Scientist: The target is UPF0235 protein glr3835 from Gloeobacter violaceus: MRSPLPPMPDPEAFPPGAVSVDAGGITLTVWAQPRASCSEVVGWQQNAFKVRLAAPPVEGKANAECVALIAAFFGVPRRQVSLVQGQQGRHKKIRIEAPADLLLVALQKLS

The starting nanobody, numbered sequentially, is: QVQLVESGGGLVQPGGSLRLSCAASGRGSALSSFYFMAWFRQAPGQGLEAVATIYSDGGSTYYADSVKGRFTISRDNSKNTLYLQMNSLRAEDTAVYYCAARDRFSPGRVYWGQGTLVTVSS

Here is the predicted structure of the unmutated complex.
């Protein structure tokens, strides 16, 4: 037996294009809004995971704050979270390396 | 290739304890080299659930709410073995338990063991 029963969660539970799932984690489309009064997860907006960042729109600071917020939201070490696309844009692709079902359960608790 | 072999499952009464082991072997199987290792379980008629995860940062862990305070994930690098200590077992913990490891490659793989059955019944 090469693998147990597939752990693939139903991707239809999330906005189109917002979550890409594989066996080792997820890639999340994030809409980042800087210059907020506090850093917080907003929820799903415009097919993206919207966050507000208490950071200036200086690229390095906003990106670091975004990675930290996402890591805290999923309860994973910061090393497990990386910015893989969109370093200079509002829409970012964030990779999270953790068991995918754990990550998807965390997303489903946003209701 | 990485191979994972679970052991330690069995029949236990509610409130009892078991310790599961997962021995890793093969090229690239040093426990510290994985992005994460985890214990999953699958109860009859249910999907897989990640119950405990240990990360490559030297020991950060995660537990599902259903097992927090009762289960402990740990590893022993000298024996190349991952453990799950399960205390205060309940009937709801009855499942096949699988060890899993995510390698460091991109694209990468998750390696799985064959599973070990835990039955909690009076």

Colleague: All structures and outcomes here are computed, with no experimental check.

Scientist: Would p.Ser56Gly in CDR2 make the binder better?

Colleague: Probably, yes, and it becomes the baseline. The start has no reliable pose, whereas Gly56's backbone hydrogen-bonds to target Arg79. Why serine does worse is unclear.

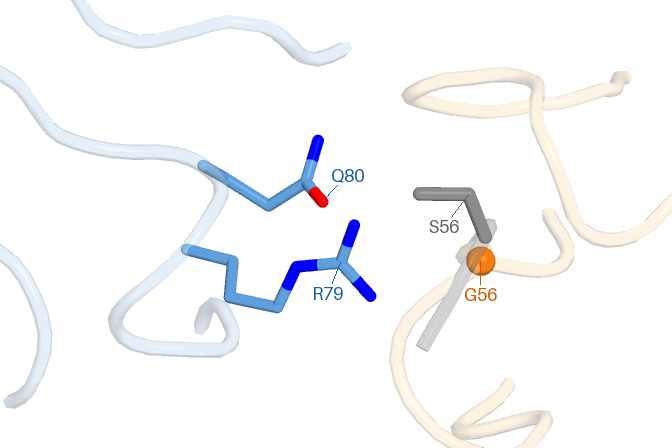
Binder change p.Ser56Gly, old side chain gray and new residue orange, with target Arg79 and Gln80 in blue. These views use one predicted model apiece and draw its polar contacts as dashes; the description keeps to bonds found in a majority of the models.

Scientist: Is the variant with p.Tyr35Lys in CDR1 and p.Tyr55Phe in CDR2 predicted to bind worse?

Colleague: No, better, so both carry forward. Residue 35 trades a backbone hydrogen bond to target Gln80 for a salt bridge with Glu97. Phe55, lacking the hydroxyl, adds target Val76 to its contacts with Pro77, Gln80 and Ala98. Binder Asp65 also pairs with target Lys109. Either change could be responsible.

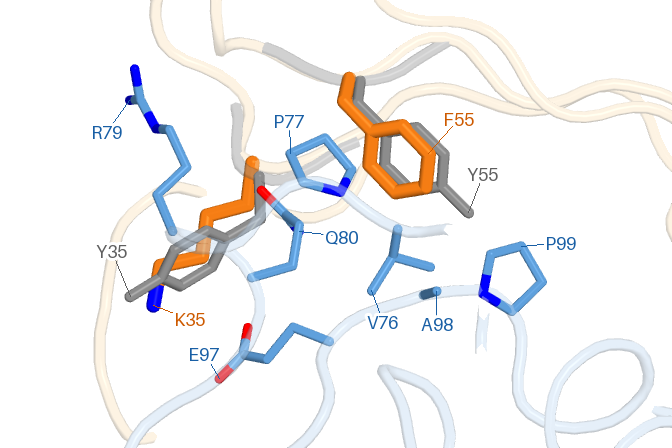
Changes p.Tyr35Lys and p.Tyr55Phe with target Val76, Pro77 and Glu97.

Scientist: Should we expect p.Gly56Trp to bind worse than the baseline?

Colleague: No, about the same, so glycine stays. Tryptophan rests against target Arg79, which glycine only grazes, but the extra contact brings no evident benefit.

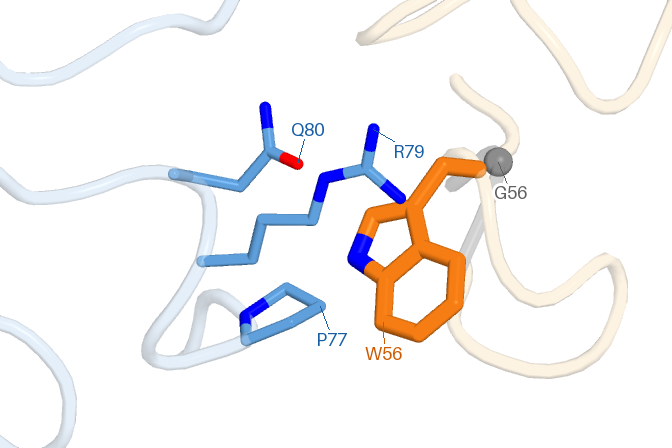
Change p.Gly56Trp with target Pro77, Arg79 and Gln80.

Scientist: Does p.Lys35Phe with p.Phe36Ile favour or disfavour binding?

Colleague: It strongly disfavours predicted binding and is dropped. No dependable pose remains. Lys35's salt bridge goes, as does the CDR1 ring lying against target Gly24, Glu97, Ala98 and Pro99; this step cannot separate those losses.

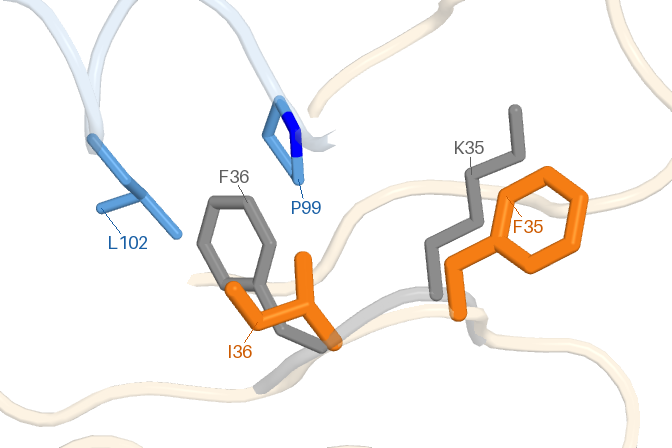
Changes p.Lys35Phe and p.Phe36Ile with target Pro99 and Leu102, the old binder overlaid on the new pose.

Scientist: If we make p.Asp57Trp in CDR2, do we lose affinity?

Colleague: No, predicted affinity holds, and the baseline stands. Aspartate touches target Pro77 and Arg79, tryptophan only Arg79, so a negative charge seems unnecessary here.

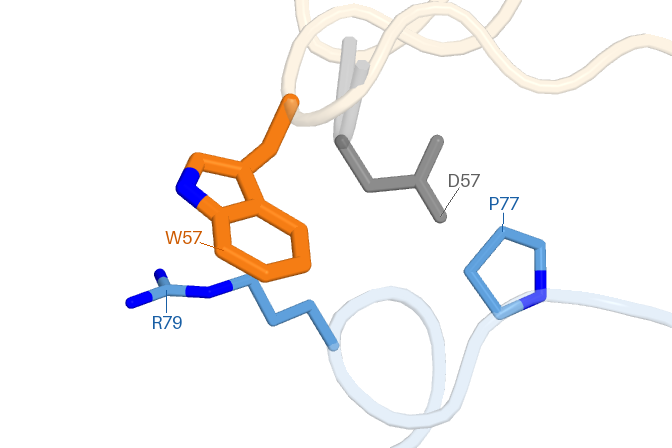
Change p.Asp57Trp with target Pro77 and Arg79.

Scientist: True or false: p.Phe36Glu with p.Phe55Leu strengthens binding.

Colleague: False; predicted binding is far weaker, with no credible pose, so neither stays. Two rings flanking target Ala98 disappear, and glutamate may be repelled by target Glu97.

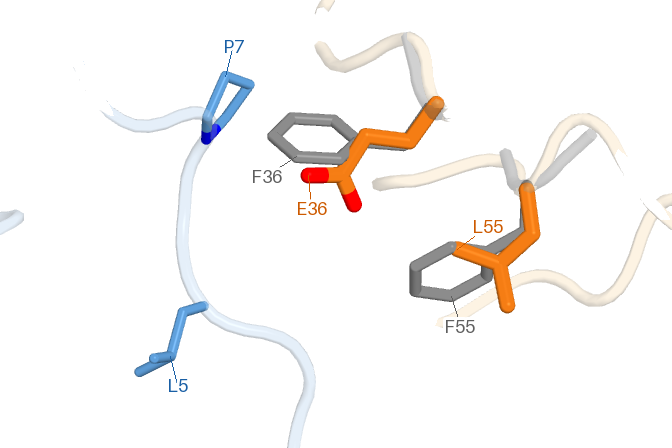
Changes p.Phe36Glu and p.Phe55Leu with target Leu5 and Pro7, the old binder overlaid on the new pose.

Scientist: Would p.Asp57Gln with p.Val110His in CDR3 improve the binder?

Colleague: Probably not; it looks unchanged, and we keep the baseline. Gln57 retains target Arg79 but loses Pro77, while histidine meets target Ala23 as valine does. Both positions seem tolerant.

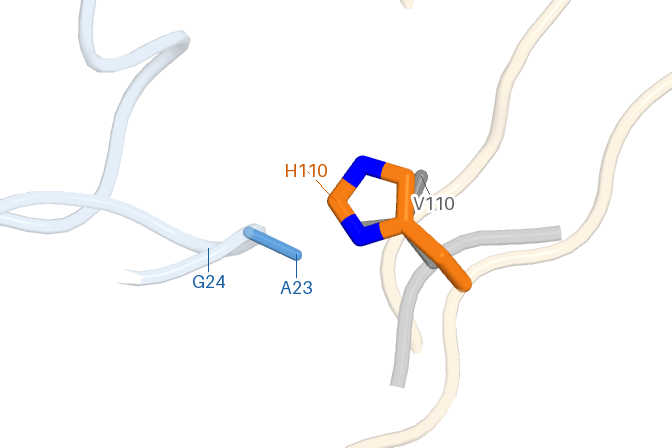
Change p.Val110His with target Ala23 and Gly24.

Scientist: Is the variant with p.Lys35Phe and p.Arg104Lys a worse binder?

Colleague: No, it is predicted to be equivalent and is set aside. Phe35 loses the salt bridge but still touches target Glu97, and its backbone hydrogen-bonds to Gln80. Binder Asp57 gains a salt bridge with target Arg79, perhaps compensating. Neither residue at CDR3 position 104 makes lasting contact.

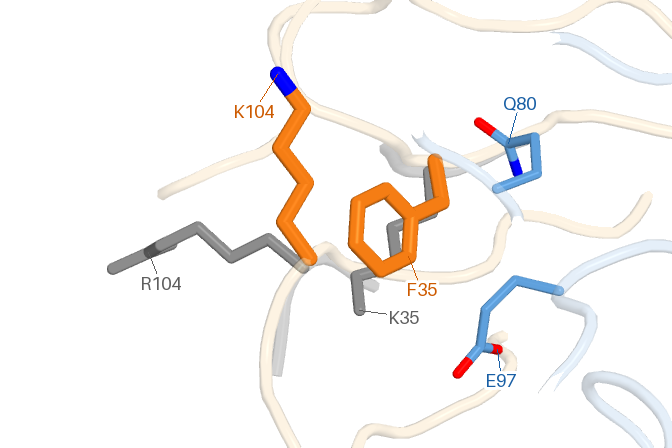
Changes p.Lys35Phe and p.Arg104Lys with target Gln80 and Glu97.

Scientist: Should p.Phe36Ile with p.Phe55Glu bind worse?

Colleague: No, it is modelled as about the same, and the baseline stays. The pose differs, however: Ile36 meets target Leu110, and Glu55 has no stable partner. That does not show that the original site tolerates losing both rings.

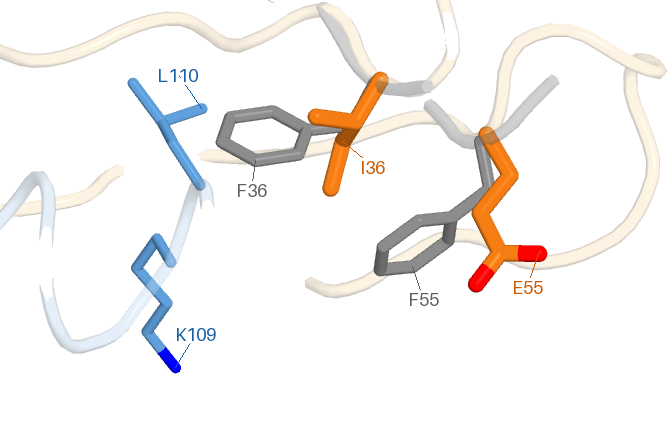
Changes p.Phe36Ile and p.Phe55Glu with target Lys109 and Leu110, the old binder overlaid on the new pose.

Scientist: Comment on whether p.Asp57Trp with p.Arg102Asn in CDR3 favours or disfavours binding.

Colleague: It is predicted to do neither, so we move on without it. Trp57 only brushes target Arg79. Binder Arg102 pairs with target Glu97 but sits near positively charged Arg95. Asparagine engages neither, so lost attraction and relieved repulsion may cancel.

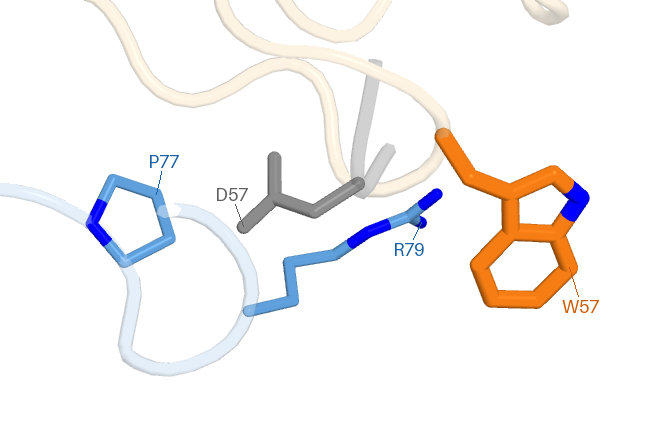
Change p.Asp57Trp with target Pro77 and Arg79.

Scientist: If we make p.Lys35Tyr and p.Phe55Gln, do we lose affinity?

Colleague: Yes, predicted affinity falls sharply, and both are discarded. The pose becomes uncertain. Tyr35 is compatible with docking in the first step, so suspicion falls on polar glutamine facing target Val76 and Pro77, though it is not isolated.

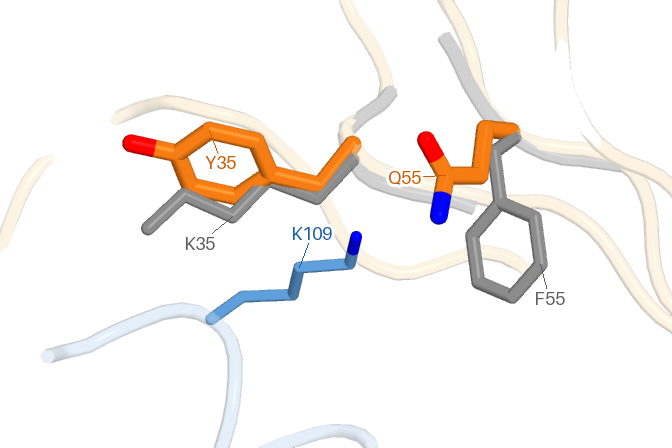
Changes p.Lys35Tyr and p.Phe55Gln with target Lys109, the old binder overlaid on the new pose.

Scientist: True or false: p.Gly56Trp with p.Arg102Leu strengthens binding.

Colleague: True, predicted binding improves, making this the baseline. Trp56 lies against target Arg79, and binder Leu102 against target Gly24 and Glu97. Since Trp56 alone is neutral, leucine or the combination appears responsible, plausibly by adding packing while removing repulsion from target Arg95.

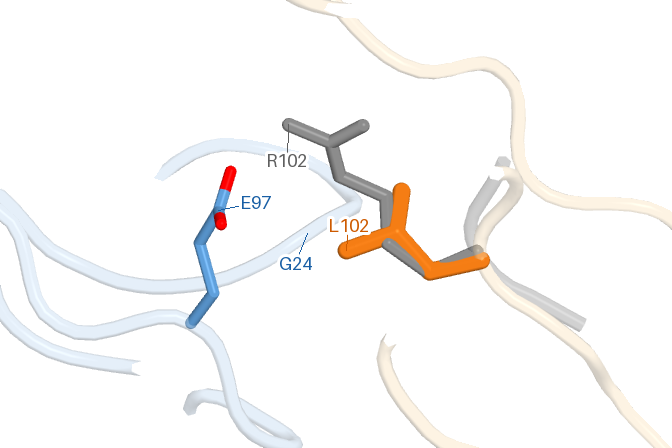
Change p.Arg102Leu with target Gly24 and Glu97.

Scientist: Would p.Phe55Arg with p.Tyr62Val make the binder better?

Colleague: Probably not; it looks far worse, lacks a trustworthy pose and is dropped. Both CDR2 rings cover target Val76, and Tyr62 also reaches target Leu102. A charge and a short side chain probably cover this nonpolar patch poorly.

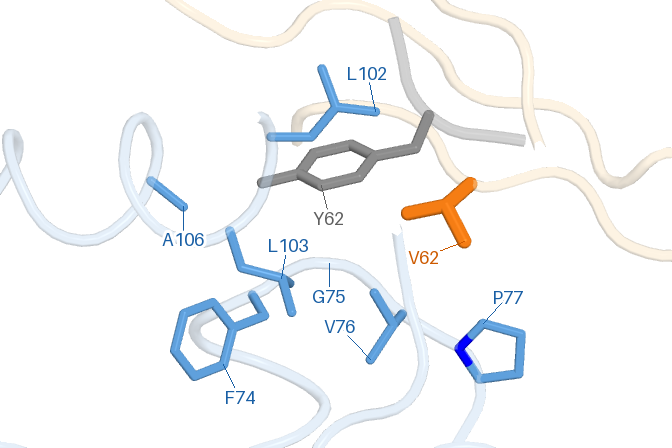
Change p.Tyr62Val with target Phe74, Val76 and Leu102.

Scientist: Is the p.Phe36Trp variant worse at binding?

Colleague: No, it is predicted to be slightly better and becomes the baseline. Tryptophan keeps target Ala98 and Pro99, gives up Glu97 and reaches Gly24, hydrogen-bonding to its backbone. The indole offers a donor that phenylalanine lacks, which may contribute.

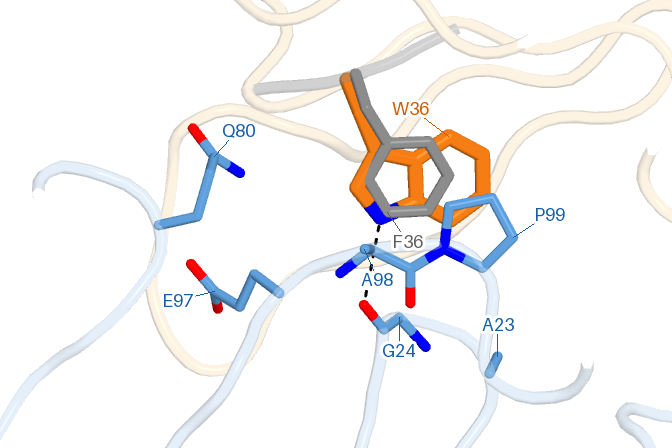
Change p.Phe36Trp with target Gly24, Ala98 and Pro99.

Scientist: Should we expect weaker binding from p.Phe55Val with p.Trp56Gln?

Colleague: Yes, far weaker in the prediction, so neither is kept. No convincing pose emerges. Valine probably cannot span Phe55's patch, and glutamine may not replace Trp56's packing against target Arg79 and hydrogen bond to Gln80.

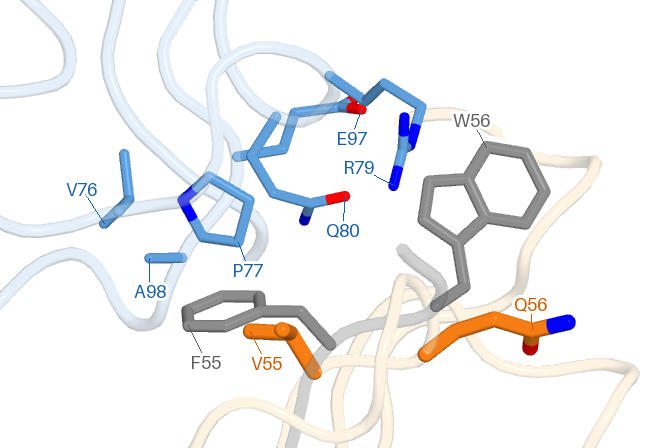
Changes p.Phe55Val and p.Trp56Gln with target Val76, Arg79 and Gln80.

Scientist: Does p.Trp36Tyr with p.Phe55Tyr favour or disfavour binding?

Colleague: It heavily disfavours computed binding, so the baseline holds. Both tyrosines preserve the old contacts, including the hydrogen bond to target Gly24. Binder Tyr62 loses target Phe74 and Val76, but the contacts hardly explain so large a fall.

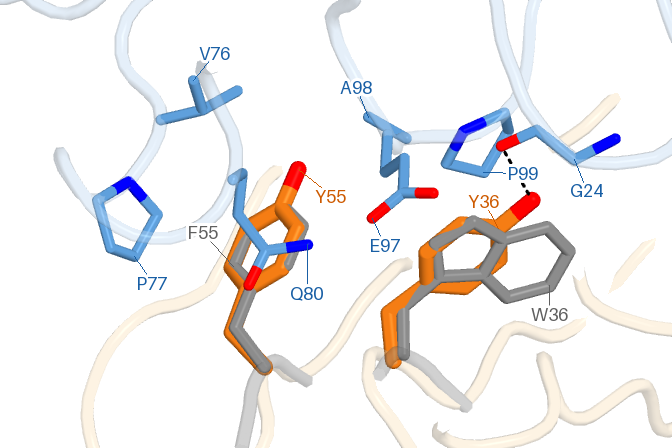
Changes p.Trp36Tyr and p.Phe55Tyr with target Gly24, Val76 and Ala98.

Scientist: If we make p.Trp36Arg, do we lose affinity?

Colleague: Yes, predicted affinity drops steeply, with no reliable pose, so tryptophan stays. A flexible, charged side chain seems a poor substitute for a broad ring against target Gly24, Ala98 and Pro99.

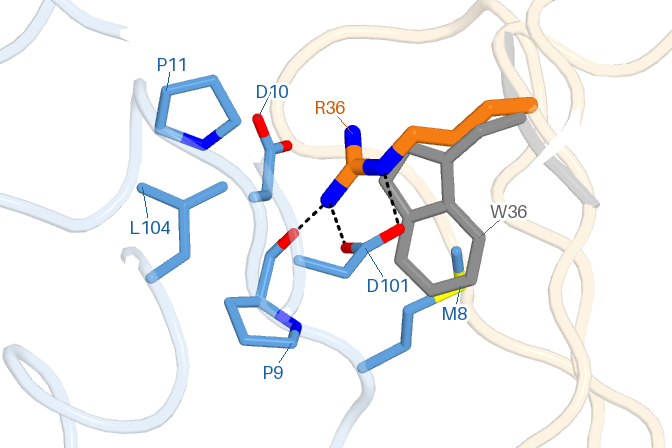
Change p.Trp36Arg with target Asp10 and Asp101, the old binder overlaid on the new pose.

Scientist: True or false: p.Phe55Tyr alone strengthens binding.

Colleague: False; predicted binding is essentially unchanged, and phenylalanine stays. Tyrosine keeps target Pro77, Gln80 and Ala98 but loses Val76. Binder Tyr62 sheds the same contacts as in the double-tyrosine variant, so that decline probably reflects Tyr36 or the pairing.

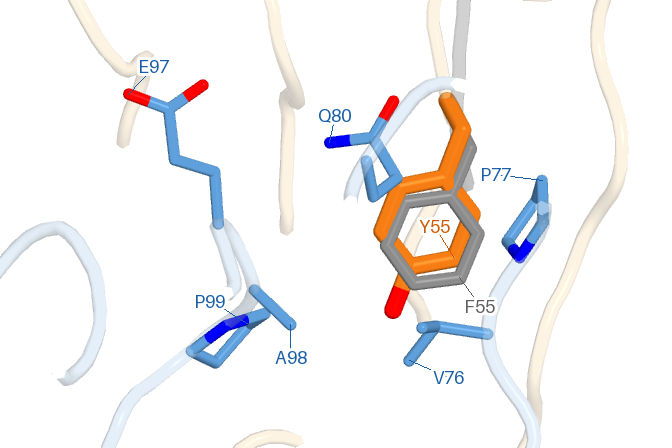
Change p.Phe55Tyr with target Val76, Pro77, Gln80 and Ala98.

Scientist: Which design ranks highest overall?

Colleague: The one carrying p.Tyr35Lys, p.Phe36Trp, p.Tyr55Phe, p.Ser56Trp and p.Arg102Leu, predicted to bind far better than the start: QVQLVESGGGLVQPGGSLRLSCAASGRGSALSSFKWMAWFRQAPGQGLEAVATIFWDGGSTYYADSVKGRFTISRDNSKNTLYLQMNSLRAEDTAVYYCAALDRFSPGRVYWGQGTLVTVSS

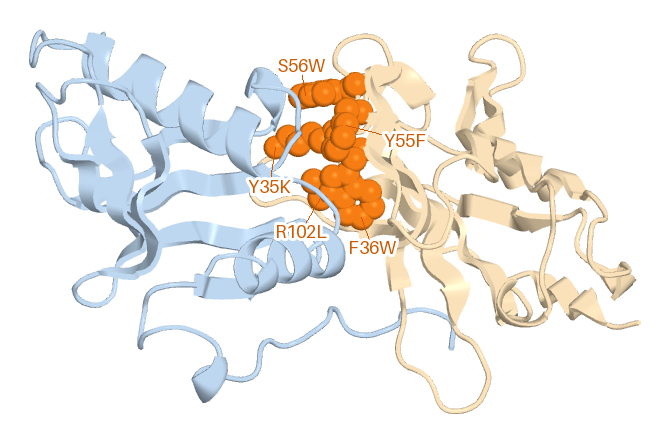
The final complex, target pale blue and binder pale orange, with side chains that differ from the start as orange spheres.

Scientist: What does this target want from a binder?

Colleague: The predictions favour aromatic rings on its nonpolar surface: tryptophan, or nearly as good phenylalanine, at binder position 36 against target Ala98 and Pro99, and phenylalanine or tyrosine at 55 against target Pro77. Binder Tyr62 and framework residues Phe40 and Ala50 extend that cover.

Around this core, they favour leucine at binder position 102 together with tryptophan at 56. Lys35 complements target Glu97, though its salt bridge appears replaceable, and binder positions 57, 104 and 110 tolerate the substitutions tried.

They argue against arginine at 36 and against tyrosines at both 36 and 55. Every variant without a ring at 55 also loses the original pose, although each carries a second change.